# Nanobody variants against the flagellar biosynthesis regulator FlaF

Target, FlaF from Rhodomicrobium: MYHSPYQEALATDVRTARGTERASILRSVNLLQRGAEAGPRSAEALEALLYTKRLWVFFIEQLGLPDNRLPHKLRADLISIGIAVLRRIEAIRRGESKDFGFIIDVSRSVAEGLK

Starting nanobody, numbered sequentially along the chain: QLQLVESGGGLVQAGGSMRLSCAASGTITGYIVGWHRQAPGKQRELVAKILAGATIYDDSVKGRFTISRDNTKNTVYLQMNSLKVEDTAVYYCAARLLLDDGSEYWGQGTQVTVSS

Co-folded model of the target and the binder:
């Protein structure tokens, strides 16, 4: 078992995957809101971006597994959306964007769909 | 049950612009909302999809069409610029829940005719 807080949270809740995924996404939203308030170069922003990046990389990886139960078209759409999130994270890290709102809005919409 | 109503279609000259609207009867948060089109004698094809600010476009419309949404009005828009005769079709709005075999809702369509 990983001792990374992000991976430990995801692994621990395998039995209730949708609830766990939703909770992790909502945590990323909370972190992103704090990071946006503190500024794009703040320690809070860095923490938020790293957590969110690792979460979406994991999510994309799970969507690509052959035994994933979601329909193929939906999985492809969510992978494309996840890639857009990762690109925005990198743009913010490079100082090319300050648009935490894009990531927050996408994340909230995904969390709503996981209810 | 979610209901979708398209509007904004009509006749337009090639090179022109038009905006389609898709009004939903309830919140579209948690839905992937998209536009599809069906030209005479052809199969229905994806035009664009949106979830929050994230967008997906068919290659045939990239750079000319823009999908957007207004959460306060539960409405999704398709701005169509540089229209071509090949864009002539019935345009349908569709919304799908992110999860399961969840329901996919379709509007009745709006005709877009591009004349040369």
């Amino acid at each position: 078992m990983y001792h990374s807080p992000y991976q430990e949270a995801l692994a621990t809740d395998v039995r209730t995957a949708r609830g766990t995924e939703r909770a992790s996404i909502l945590r990323s939203v909370n972190l992103l809101q704090r990071g946006a308030e503190a500024g794009p170069r703040s320690a809070e922003a860095l923490e938020a971006l790293l957590y969110t990046k690792r979460l979406w990389v994991f999510f994309i990886e799970q969507l690509g597994l052959p035994d994933n139960r979601l329909p193929h078209k939906l999985r492809a759409d969510l992978i494309s959306i996840g890639i857009a999130v990762l690109r925005r994270i990198e743009a913010i890290r490079r100082g090319e964007s300050k648009d935490f709102g894009f990531i927050i809005d996408v994340s909230r919409s995904v969390a709503e769909g996981l209810k | 049950q979610l209901q979708l109503v398209e509007s904004g279609g009509g006749l337009v000259q090639a090179g022109g612009s038009m905006r389609l609207s898709c009004a939903a009867s309830g919140t579209i948060t948690g839905y992937i909302v998209g536009w599809h089109r069906q030209a005479p004698g052809k199969q229905r094809e994806l035009v664009a999809k949106i979830l929050a600010g994230a967008t997906i476009y068919d290659d045939s419309v990239k750079g000319r069409f823009t999908i957007s949404r207004d959460n306060t009005k539960n409405t999704v828009y398709l701005q169509m610029n540089s229209l071509k005769v090949e864009d002539t079709a019935v345009y349908y709005c569709a919304a799908r829940l992110l999860l399961d075999d969840g329901s996919e809702y379709w509007g009745q369509g709006t005709q877009v005719t591009v004349s040369s």

Every structure described here, and every gain, loss or lack of change in binding, is a computational estimate rather than a measurement.

## D100P

D100P, in CDR3, improves predicted binding, and the variant replaces the starting design as the incumbent. Asp100 has no steady partner, whereas proline packs against target loop residues Arg69 and Leu70. The added contact may explain the gain, as may a stiffer CDR3.

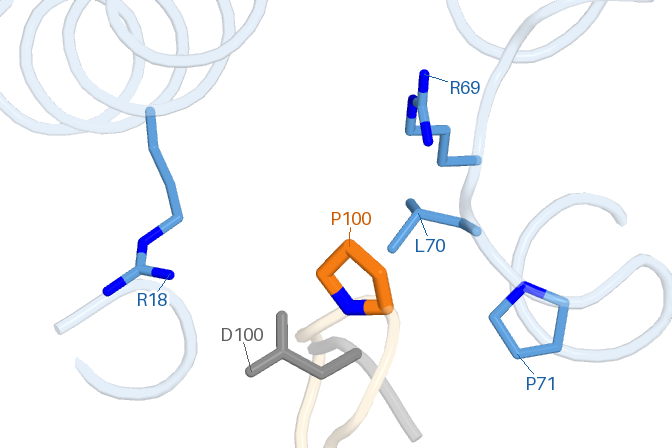
D100P, with the old side chain gray, the new one orange, and target Arg18, Arg69, Leu70 and Pro71 blue. Here and below, any dashes link polar atoms that lie close in one sampled model; only those that persist from model to model count as bonds in the text.

## I32H

The CDR1 mutation I32H scores far below the incumbent. Ile32 only grazes target Leu74, Asp77, Leu78 and Ile81, yet the histidine variant cannot be placed reliably. A polar ring probably suits this largely aliphatic patch poorly.

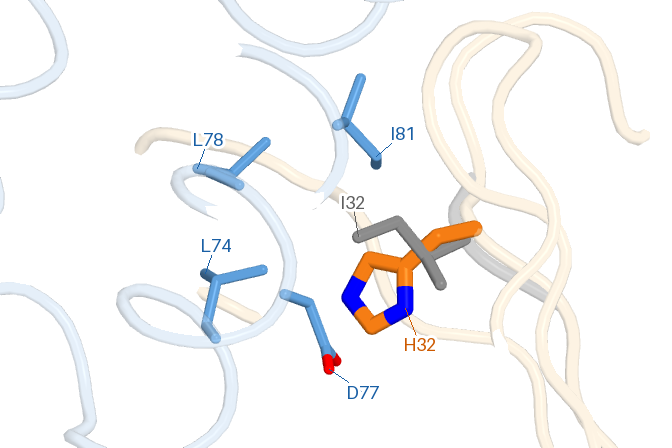
I32H laid onto the earlier pose, with target Leu74, Asp77, Leu78 and Ile81.

## G53Y and R96V

Together, G53Y and R96V sharply reduce predicted binding. In the incumbent, CDR2 Gly53 lightly touches target Phe102 and Val106, and CDR3 Arg96 rests on target Pro71. The variant has no dependable binding mode. Tyrosine may crowd the space beside Gly53, but neither mutation is tested alone.

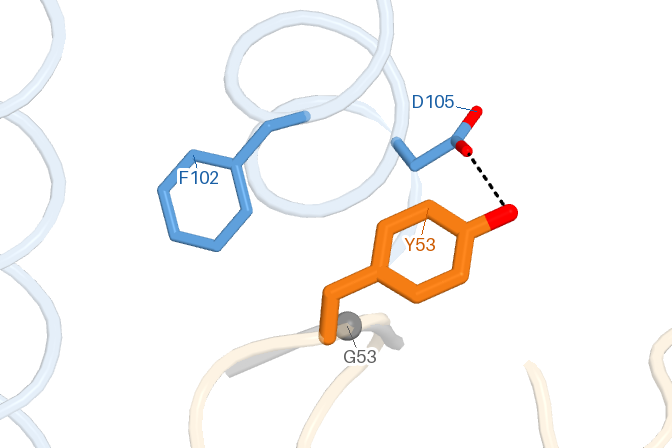
G53Y with target Phe102 and Asp105.

## R96Q and L98Y

The CDR3 pair R96Q and L98Y scores far above the incumbent and is carried forward. Gln96 packs against target Leu74, whereas arginine lies on Pro71. Tyr98 keeps leucine's contacts with target Leu78, Val110 and Gly113 and adds hydrogen bonds to the backbone of Ser109 and Val110. Either these bonds or a neutral side chain beside hydrophobic Leu74 could contribute.

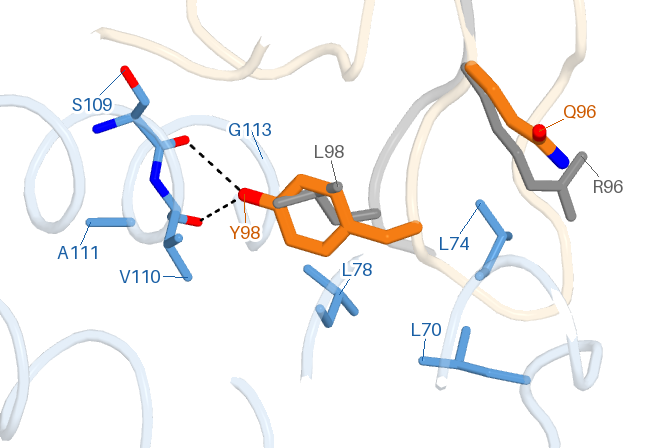
R96Q and L98Y with target Leu74, Leu78, Ser109, Val110 and Gly113.

## L51Y and P100D

Predicted binding falls steeply with L51Y and P100D. The mutations replace CDR2 Leu51, which sits against target Ile81 and Ser109, and the proline that meets target Arg69 and Leu70. No reliable complex emerges. Since the starting design docks with Asp100, the bulky tyrosine is the likelier cause.

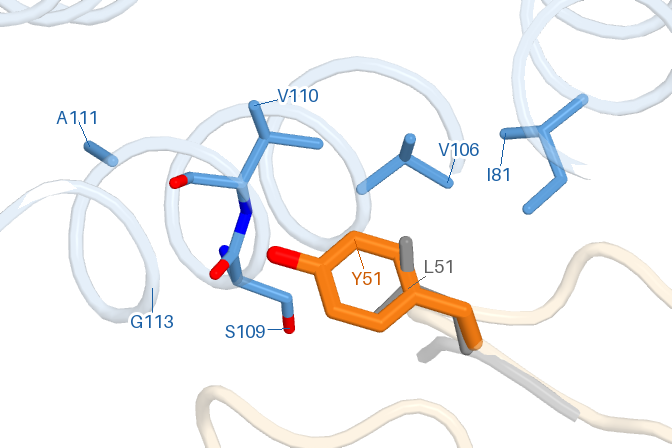
L51Y laid onto the earlier pose, with target Ile81, Val106, Ser109 and Val110.

## Q96I and L97W

The variant with Q96I and L97W scores far below the incumbent. Ile96 retains only a glancing contact with target Leu74. Leu97 merely brushes that residue, while Trp97 reaches target Glu112 and Gly113. Binder Tyr98 gains target Leu114 but loses its hydrogen bond to Ser109, and binder Pro100 leaves target Arg69 and Leu70. This suggests a CDR3 rearrangement that costs more than the new packing returns.

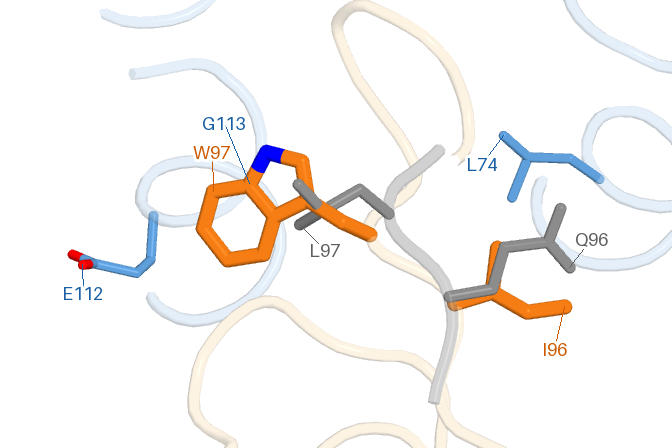
Q96I and L97W with target Leu74, Glu112 and Gly113.

## I56M

I56M, in CDR2, greatly reduces predicted binding. Methionine keeps isoleucine's contacts with target Asp77 and Ser80 and adds Ile81, while binder Tyr98 gains target Leu114. These contacts do not explain the loss, though ordering a more flexible side chain may carry a cost.

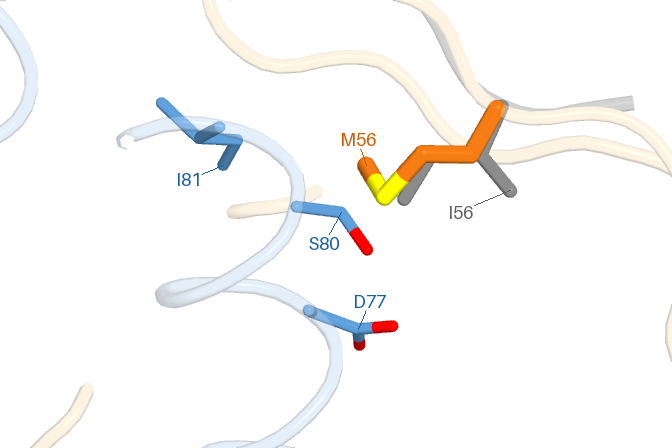
I56M with target Asp77, Ser80 and Ile81.

## Q96R

The reversion Q96R scores far below the incumbent. Gln96 lies against target Leu74, and with arginine restored the binder's placement becomes uncertain. Glutamine therefore matters in its own right, at least alongside Tyr98, perhaps because it is shorter and uncharged.

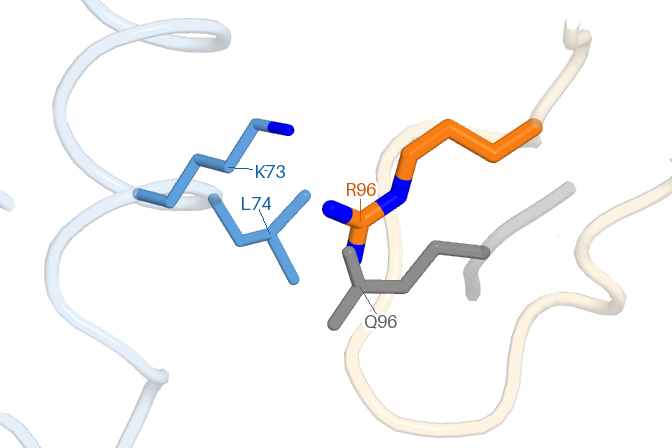
Q96R with target Lys73 and Leu74.

## K49S

With K49S, predicted binding is strongly reduced. CDR2 Lys49 forms a salt bridge with target Asp77, and serine has neither the charge nor the reach to replace it. The variant finds no convincing orientation, which suggests that this ion pair anchors the interface.

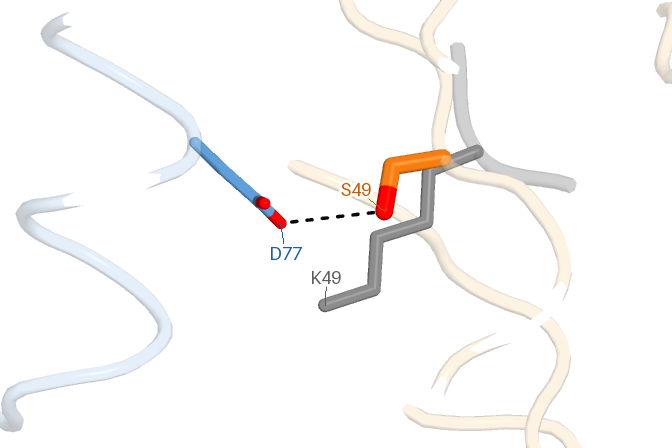
K49S with target Asp77.

## L97G and P100E

L97G with P100E improves predicted binding, giving a new incumbent. Gly97, like leucine, only skims target Leu74. Glu100 gives up proline's contact with target Leu70 but packs against Arg69 and forms a salt bridge with it, and binder Ile32 gains packing on target Leu78. Glutamate plausibly reaches a charge that the shorter aspartate cannot, although glycine's flexibility may also help.

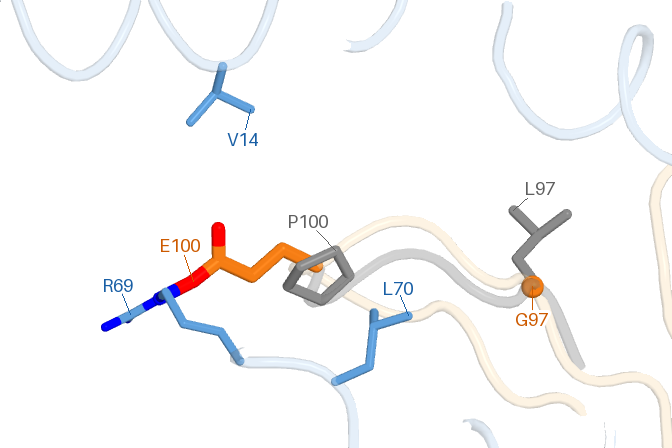
L97G and P100E with target Val14, Arg69 and Leu70.

## L51A

L51A scores far below the incumbent. The variant has no well-defined pose, probably because a methyl group cannot fill the space that leucine occupies against target Ile81 and Ser109.

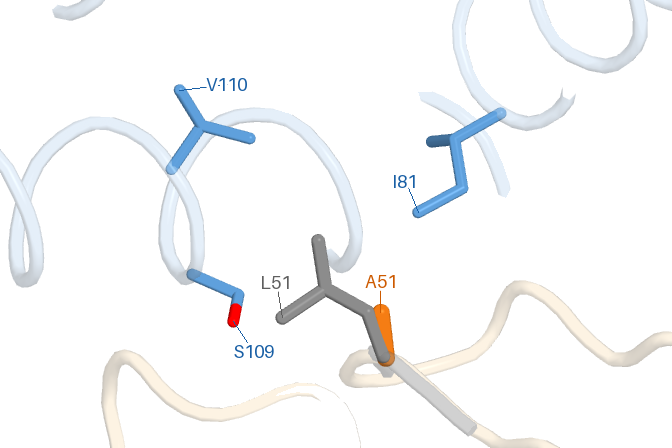
L51A with target Ile81, Ser109 and Val110.

## G30Y and L51I

Combining G30Y and L51I causes a large drop in predicted binding. CDR1 Gly30 lies just within reach of target Ser109, Glu112 and Gly113, where a ring may not fit. Isoleucine keeps the size of Leu51 but presents a different shape to target Ile81 and Ser109. The resulting complex is uncertain, and either mutation could be responsible.

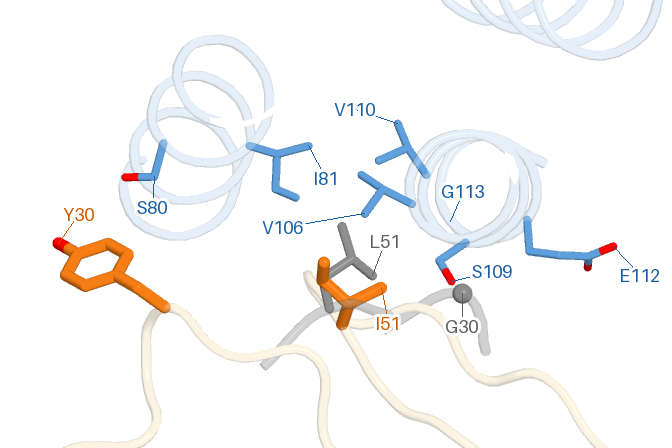
G30Y and L51I with target Ile81, Ser109, Glu112 and Gly113.

## G53L and L99V

The G53L and L99V variant scores far below the incumbent and cannot be docked with confidence. Leucine adds bulk where Gly53 approaches target Phe102 and Val106, while valine shortens a CDR3 side chain that rests on target Arg18 and Leu114. Both crowding and lost packing are plausible.

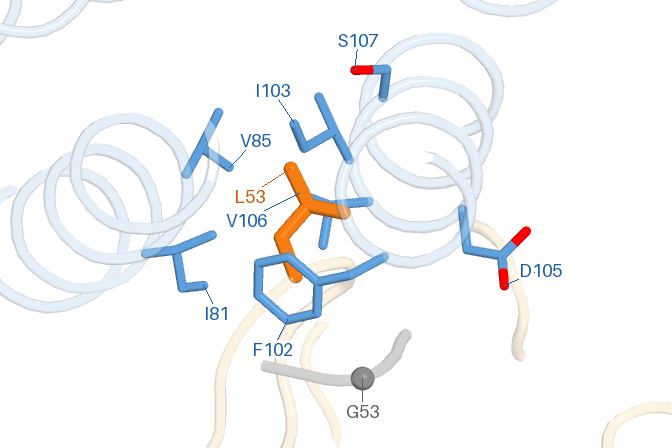
G53L laid onto the earlier pose, with target Ile81, Phe102, Asp105 and Val106.

## I56T

I56T reduces predicted binding by a wide margin. Ile56 packs against target Asp77, and the smaller, more polar threonine leaves the binder without a settled position. Taken with I56M, this suggests that both the hydrophobicity and the branched shape of isoleucine matter.

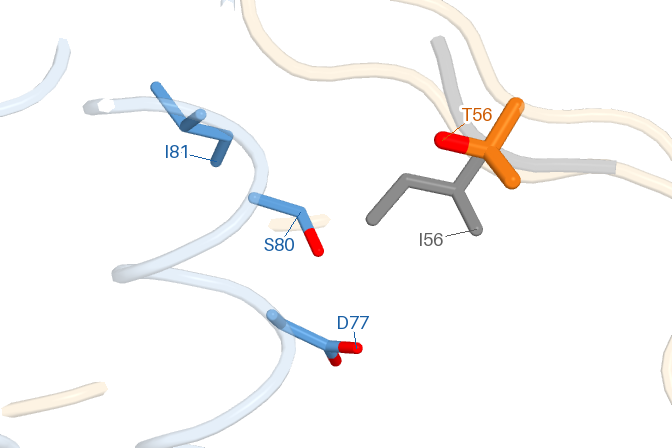
I56T with target Asp77, Ser80 and Ile81.

## Y98L

The reversion Y98L scores above the incumbent and is retained. Leucine keeps target Val110 and Gly113 but gives up tyrosine's packing on Leu74 and Leu78 and its backbone hydrogen bonds. Binder Ile32 and Gln96 also lose their packing on target Leu78 and Leu74, respectively. The contacts do not account for the improvement, but tyrosine is evidently dispensable in a loop carrying Gly97 and Glu100.

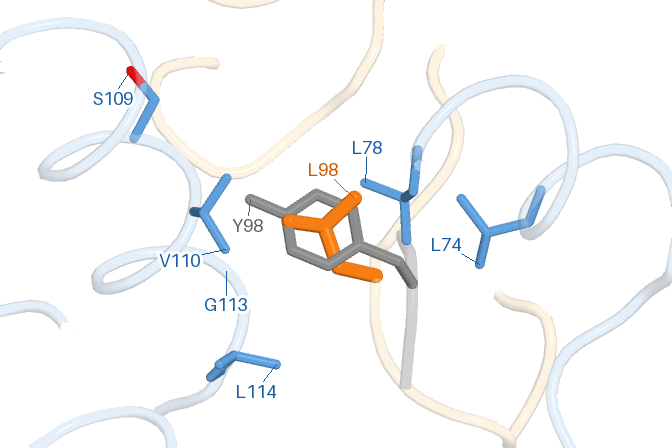
Y98L with target Leu74, Leu78, Ser109, Val110 and Gly113.

## L51V and Q96I

Predicted binding is much reduced by L51V with Q96I. Valine shortens the side chain facing target Ile81 and Ser109, and isoleucine replaces a glutamine that now only grazes target Leu74. No trustworthy pose results. The effects cannot be separated, although every variant that replaces Leu51 or Gln96 fares poorly.

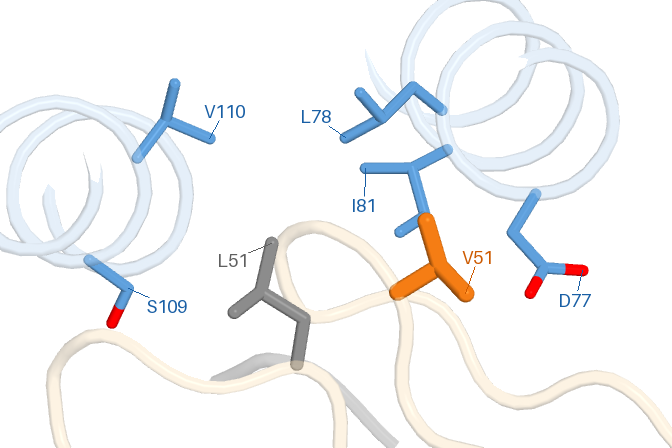
L51V laid onto the earlier pose, with target Leu78, Ile81, Ser109 and Val110.

## The combined design: R96Q, L97G and D100E

The best design is the incumbent left by Y98L. It differs from the start by R96Q, L97G and D100E, scores far above it, and has a confidently predicted interface.

Final sequence: QLQLVESGGGLVQAGGSMRLSCAASGTITGYIVGWHRQAPGKQRELVAKILAGATIYDDSVKGRFTISRDNTKNTVYLQMNSLKVEDTAVYYCAAQGLLEDGSEYWGQGTQVTVSS

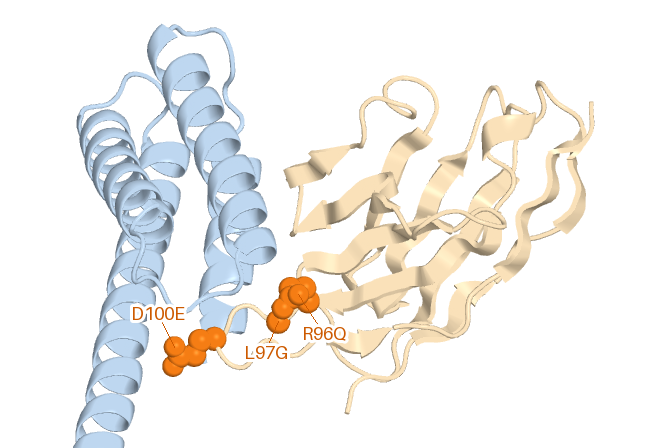
The final complex, with the target pale blue, the binder pale orange, and side chains that differ from the start as orange spheres.

## What the predictions favor against FlaF

The predictions favor aliphatic packing on the target's helices, supported by complementary charges. Binder Lys49 pairs with target Asp77, and binder Glu100 pairs with target Arg69 while also touching Leu70 in the final model. In CDR2, leucine is preferred at position 51, against target Ile81 and Ser109, and isoleucine at 56, against target Asp77 and Ser80. In CDR3, Leu98 covers target Val110 and Gly113, and Leu99 meets target Arg18 and Leu114. Neutral glutamine is favored at binder position 96 despite its sparse contact, and position 97 needs no side chain.

Binder Ile32 adds packing on target Ile81. Binder Thr29, Ala52 and Ala54 also contribute, contacting target Ser109 and Glu112, Asp105 and Val106, and Ile81 and Phe102, respectively, but no alternatives to these three are tested.

The single mutations argue against removing the binder's charge at 49, truncating 51, or placing histidine at 32 or methionine or threonine at 56. Bulky residues at 30, 53 and 97 also look unfavorable, though that evidence comes only from paired mutations. Extra contacts are not enough in themselves: Met56, and Tyr98 in the final loop, each touch more of the target yet give weaker predicted binding than isoleucine and leucine.